Student: The target is a Bacillota protein with a ribosomal protein eL8/eL30/eS12/Gadd45 domain. Its sequence is: MSLDEIRNCNSKVIGTKQVKKAITKGLTKKVYIASDAEPHIINSLVETCKAHQTNYEMVEKMELLGSACGIDVGSATVALLYD

The binder is an antibody Fv, numbered sequentially along each chain, and it starts as: VH: EVQLVESGGGLVQPGGSLRLSCAASGFRFSYHDMNWVRQAPGKGLEWVGEILTEVAGGTTHYAESVKGRFTISRDDSKNSLYLQMNSLKTEDTAVYYCARLANIVGEDGWLYRVMDPWGQGTTVTVSS VL: DIVMTQTPLSLSVTPGQPASISCKSSQSLVNSNGHTFLNWVLQKPGQSPQRLIYEASNRFSGVPDRFSGSGSGTDFTLKISRVEAEDVGVYYCMQVLKGFTFGQGTKLEIK

Which site does it cover?

Tutor: The target's site includes a strand from Ser11 to Val13, neighboring Leu81, helical patches around Arg7 and Ser67, and the loop from Gly70 to Gly74. All the complexes here are modeled, so structures and binding outcomes alike are predictions, not measurements.

Student: What does heavy-chain L111Y do?

Tutor: Leu111, in CDR-H3, pairs its backbone with target Lys12 and rests against Lys12, Ile14 and Cys69. The mutation is predicted to destabilize the complex greatly. No reliable binding geometry emerges, so I can only infer that tyrosine is too bulky for the space leucine fills. The starting design remains our reference, the best so far.

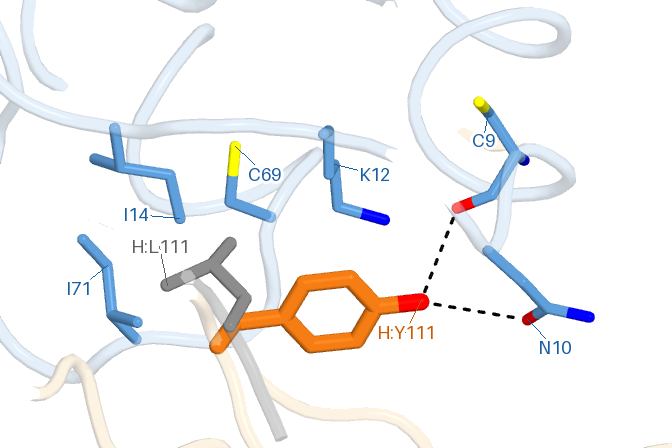
Heavy-chain L111Y is shown near target Lys12, Ile14 and Cys69, with the old side chain gray, the new one orange and target residues blue. Throughout, dashed lines are the polar contacts of just the one model drawn; the description keeps to bonds found in a majority of the models.

Student: And heavy-chain R28N/D33Q/L111N?

Tutor: Besides Leu111, this changes CDR-H1, where Arg28 hydrogen-bonds to the backbone of target Asp72 and Asp33 forms a salt bridge with target Arg7. Predicted affinity falls steeply, and the antibody's placement is uncertain. Losing either the hydrophobic leucine or the charge pair could hurt, but their effects cannot be separated.

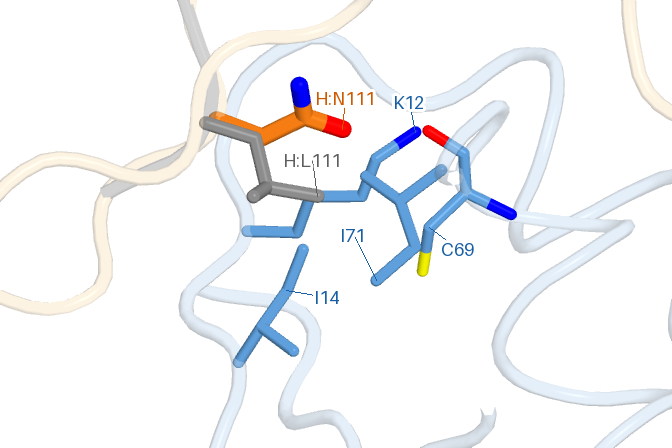
Heavy-chain L111N is shown with target Lys12, Ile14, Cys69 and Ile71.

Student: How about heavy-chain D33E/D108N?

Tutor: Asp33 both pairs with and leans on target Arg7, while Asp108 in CDR-H3 only grazes target Val13 and Gln18. This candidate comes out level in the prediction, so the reference stays. Glu33 keeps the salt bridge and Asn108 remains peripheral, suggesting that either acid can serve at position 33.

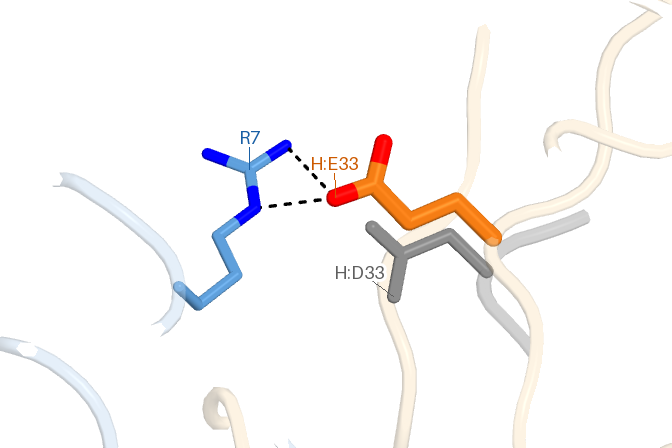
Heavy-chain D33E is shown beside target Arg7.

Student: What happens with heavy-chain E107S/L111D plus light-chain S32H?

Tutor: Heavy-chain Glu107 skims target Gln18, and Leu111 lies against the Ile14 patch. Light-chain Ser32, in CDR-L1, hydrogen-bonds to the backbones of target Tyr82 and Asp83. The candidate comes out far behind in the prediction, with no trustworthy arrangement to inspect. Burying a charge where leucine sits is a plausible cause, though the other mutations may contribute.

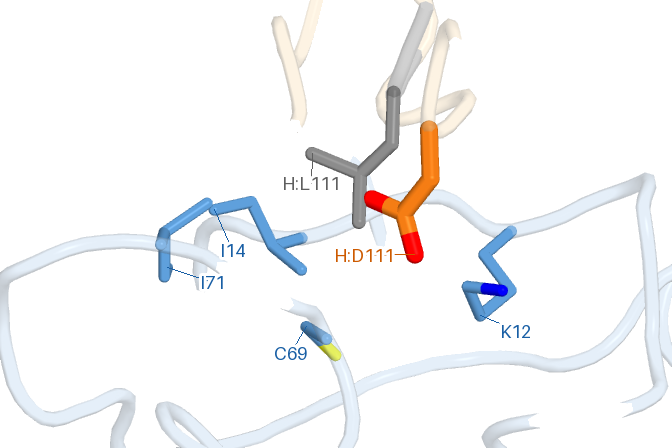
Heavy-chain L111D is overlaid on the reference pose near target Lys12, Ile14 and Cys69.

Student: And heavy-chain W110F?

Tutor: Trp110, in CDR-H3, covers target Ser11, Val13 and Leu81. Predicted affinity rises, and this becomes the reference. Phe110 retains the contacts with Ser11 and Leu81 but gives up Val13. The smaller ring may fit more comfortably, although the contacts alone do not explain the gain.

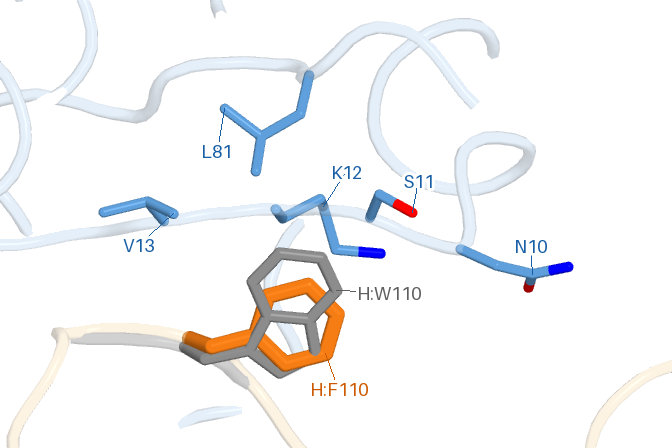
Heavy-chain W110F is shown with target Ser11, Val13 and Leu81.

Student: What about heavy-chain H32S/D33W?

Tutor: His32, in CDR-H1, touches target Ile71 and hydrogen-bonds to Asp72, while its neighbor Asp33 pairs with target Arg7. Together the mutations are predicted to destabilize the complex. Ser32 makes no lasting contact, and Trp33 lies against target Arg7 and Gly70. Nearby contacts shift too, but the new packing probably fails to repay the lost polar interactions.

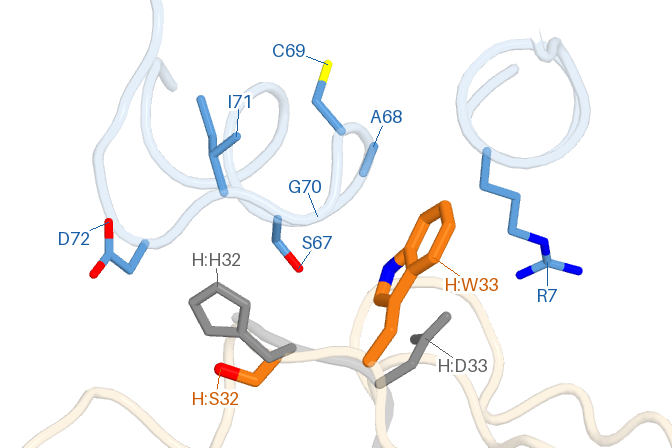
Heavy-chain H32S/D33W is shown with target Arg7, Gly70, Ile71 and Asp72.

Student: How does heavy-chain L52Q fare?

Tutor: In the reference, Leu52 of CDR-H2 only brushes target Arg7. Predicted affinity is essentially unchanged, and leucine stays. Gln52 is just as marginal a contact, which may be why the change in polarity matters little.

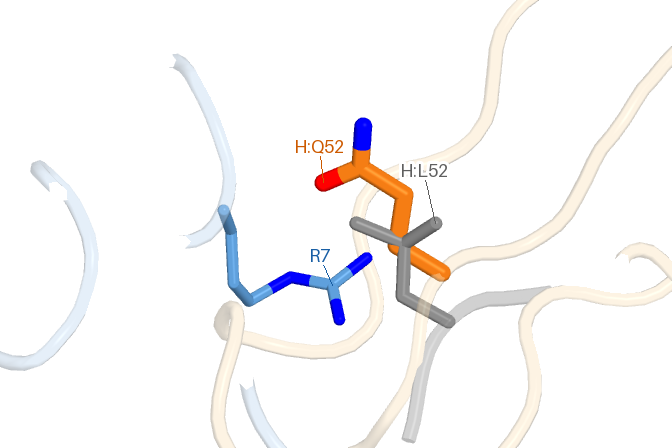
Heavy-chain L52Q is shown beside target Arg7.

Student: And heavy-chain E107N/G109F/F110D?

Tutor: The backbone of Glu107 now hydrogen-bonds to target Gln18, Gly109 pairs backbones with target Ile14, and Phe110 covers target Ser11 and Leu81. Predicted affinity falls sharply, and no dependable pose results. Crowding at the glycine or a charge against hydrophobic Leu81 could each disrupt CDR-H3.

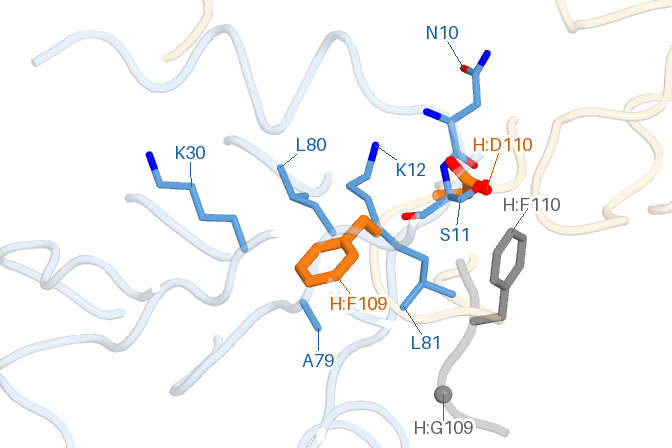
Heavy-chain G109F/F110D is overlaid on the reference pose near target Ser11, Lys12 and Leu81.

Student: What does heavy-chain T53N/V105I do?

Tutor: Thr53 in CDR-H2 hardly reaches target Ser67, and Val105 in CDR-H3 rests on target Ile14. The pair is predicted to stabilize the complex, and both join Phe110 in the reference. Asn53 hydrogen-bonds to the Ser67 backbone, Ile105 keeps the Ile14 contact, and heavy-chain His32 gains a bond to the backbone of target Gly70. The amide's reach, the larger hydrophobic side chain, or both may help.

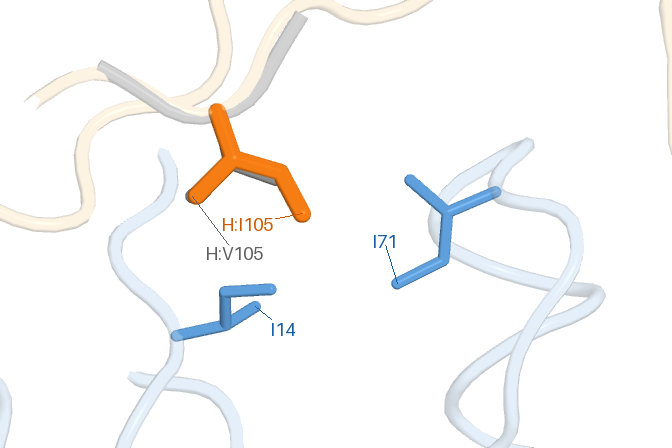
Heavy-chain V105I is shown with target Ile14 and Ile71.

Student: How about heavy-chain R28N/G109E?

Tutor: Arg28 touches target Asp72 and bonds to its backbone, and Gly109 pairs with target Ile14. The candidate comes out far behind in the prediction. Yet Asn28 still bonds to Asp72, and Glu109 keeps the backbone pairing while pressing against target Ile14 and Gln18. Heavy-chain Glu107 loses its bond to Gln18, so replacing glycine may strain the loop, but the contacts do not readily explain so large a drop.

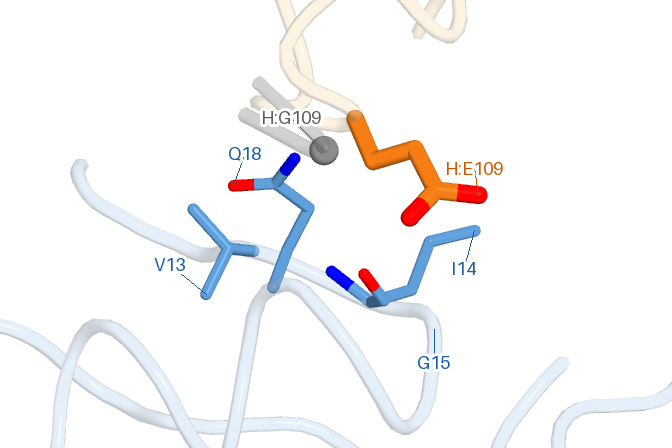
Heavy-chain G109E is shown with target Val13, Ile14, Gly15 and Gln18.

Student: And heavy-chain D108Q with light-chain L97H?

Tutor: Heavy-chain Asp108 sits at the fringe near target Val13 and Gln18. Light-chain Leu97, in CDR-L3, bonds through its backbone to target Asn10. Predicted affinity falls. Gln108 stays peripheral, His97 loses the Asn10 bond, and heavy-chain Glu107 lets go of target Gln18. Small shifts in either loop could be responsible.

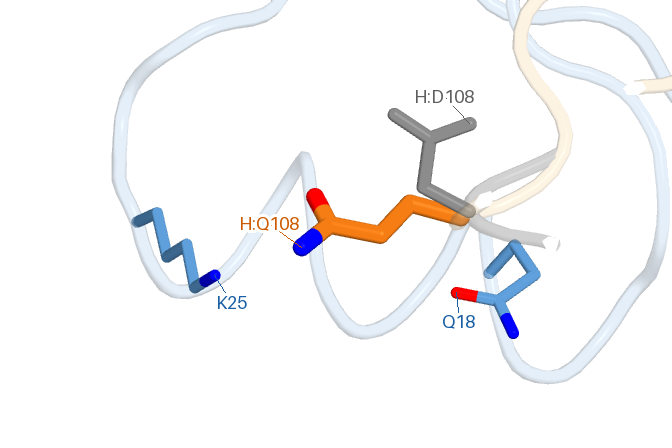
Heavy-chain D108Q is shown with target Gln18 and Lys25.

Student: What about heavy-chain N53T/R113E with light-chain N33H?

Tutor: All the old residues form hydrogen bonds: heavy-chain Asn53 to target Ser67, heavy-chain Arg113 in CDR-H3 to target Asn10, and light-chain Asn33 in CDR-L1 to target Ser11 and the Tyr82 backbone. The combination is predicted to destabilize the complex severely. The new pose is too uncertain to read, but disturbing these scattered anchors at once may be the cause.

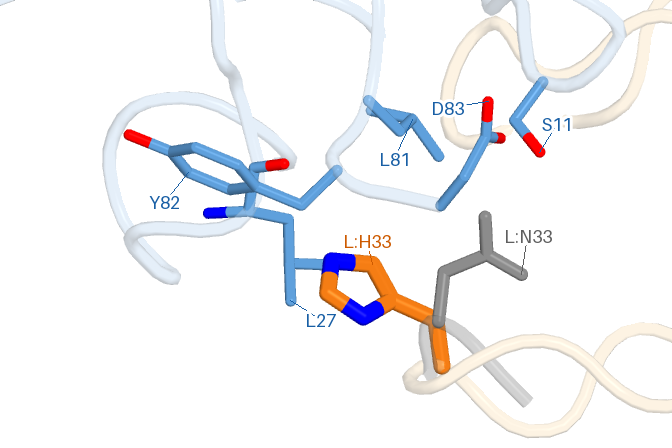
Light-chain N33H is overlaid on the reference pose near target Ser11, Leu81 and Tyr82.

Student: What happens with heavy-chain Y31F/A56L/F110M?

Tutor: Tyr31 in CDR-H1 lies on target Gly66, Ser67 and Asp72, Ala56 in CDR-H2 touches target Arg7, and Phe110 covers target Ser11 and Leu81. This candidate comes out ahead in the prediction and becomes the reference. Each new side chain reaches more of the target: Phe31 adds Glu63, Leu56 adds Leu3 and Ala68, and Met110 adds Val13. Salt bridges also form from heavy-chain Arg28 and Glu50 to target Glu63 and Arg7, respectively, though some hydrogen bonds disappear. Fuller hydrophobic packing is a likely reason, but no single mutation can take the credit.

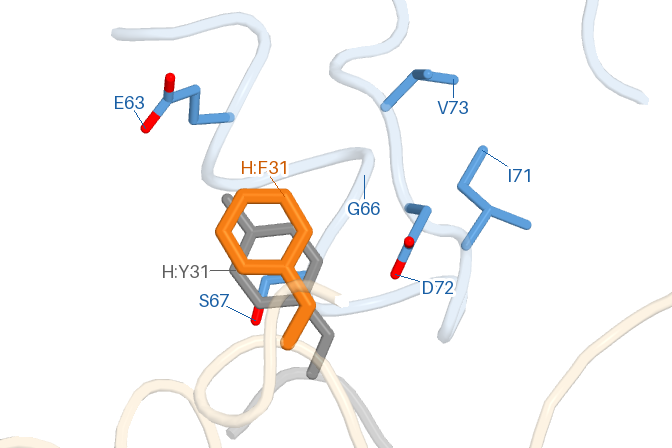
Heavy-chain Y31F is shown with target Glu63, Gly66, Ser67 and Asp72.

Student: And light-chain N33H/L97Y?

Tutor: Asn33 bonds to target Ser11 and Tyr82 and touches Leu81, while Leu97 now only skims target Asn10. Predicted affinity falls. Tyr97 gains packing and a backbone bond with Asn10. His33 keeps target Tyr82 and Leu81 and reaches Leu27, but loses the Ser11 bond, and heavy-chain Met110 slips off Leu81. Those losses apparently outweigh the gains.

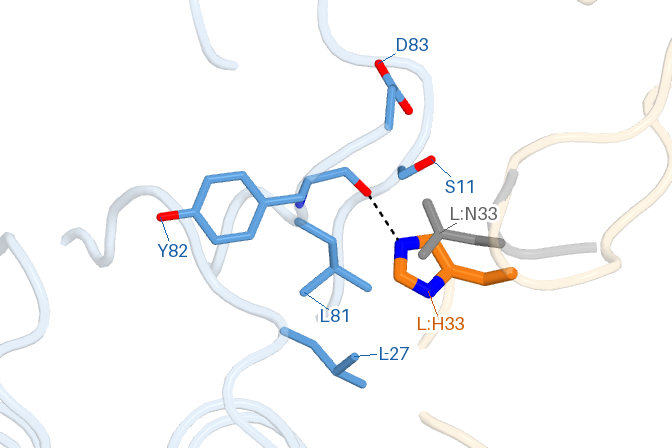
Light-chain N33H is shown with target Ser11, Leu27, Leu81 and Tyr82.

Student: How does light-chain H35W/L97F fare?

Tutor: His35, in CDR-L1, lightly contacts target Asn10 and Ser11, and Leu97 grazes that same Asn10. The candidate comes out behind in the prediction. Phe97 bonds through its backbone to Asn10, but Trp35 finds no steady partner. Heavy-chain Met110 loses target Val13 and Leu81, and heavy-chain Asn103 loses its backbone bond to target Gly70, so the added bulk may displace CDR-H3.

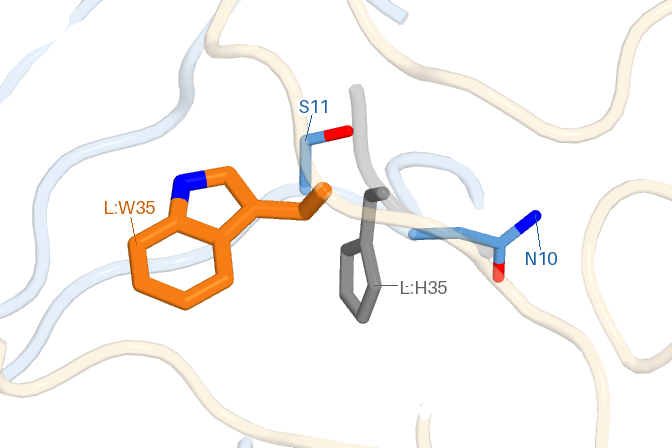
Light-chain H35W is shown with target Asn10 and Ser11.

Student: Which design is best overall?

Tutor: The one carrying heavy-chain Y31F/T53N/A56L/V105I/W110M, with the light chain unchanged. It comes out far ahead of the start in the prediction, and its interface is modeled with confidence. Its sequence is: VH: EVQLVESGGGLVQPGGSLRLSCAASGFRFSFHDMNWVRQAPGKGLEWVGEILNEVLGGTTHYAESVKGRFTISRDDSKNSLYLQMNSLKTEDTAVYYCARLANIIGEDGMLYRVMDPWGQGTTVTVSS VL: DIVMTQTPLSLSVTPGQPASISCKSSQSLVNSNGHTFLNWVLQKPGQSPQRLIYEASNRFSGVPDRFSGSGSGTDFTLKISRVEAEDVGVYYCMQVLKGFTFGQGTKLEIK

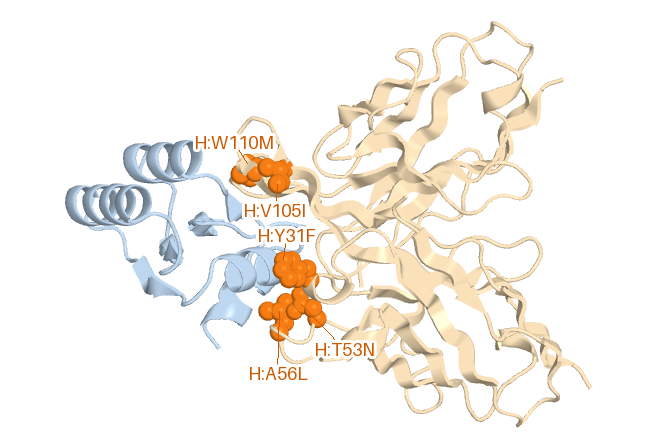
The final complex is shown with the target pale blue, the binder pale orange and side chains that differ from the start as orange spheres.

Student: So what does this target want from a binder?

Tutor: The predictions favor a CDR-H3 that pairs backbones with target Lys12 and Ile14, using heavy-chain Leu111 and Gly109, with hydrophobic side chains at 105 and 110. At 110, phenylalanine is preferred to tryptophan, and methionine features in the best combination. Elsewhere on the heavy chain, they favor an acid at 33 facing target Arg7, His32 against the target's Asp72 loop, Asn53 bonding to target Ser67, and nonpolar packing from Phe31 and Leu56. On the light chain, they favor keeping Asn31 and Asn33 bonded to target Ser11.

They argue most directly against tyrosine at heavy-chain 111. From combined mutations only, they also discourage polar residues there, any side chain at heavy-chain 109, an acid at heavy-chain 110, and larger rings at light-chain 33, 35 or 97. Extra contacts seem to help when the existing backbone pairing and packing survive.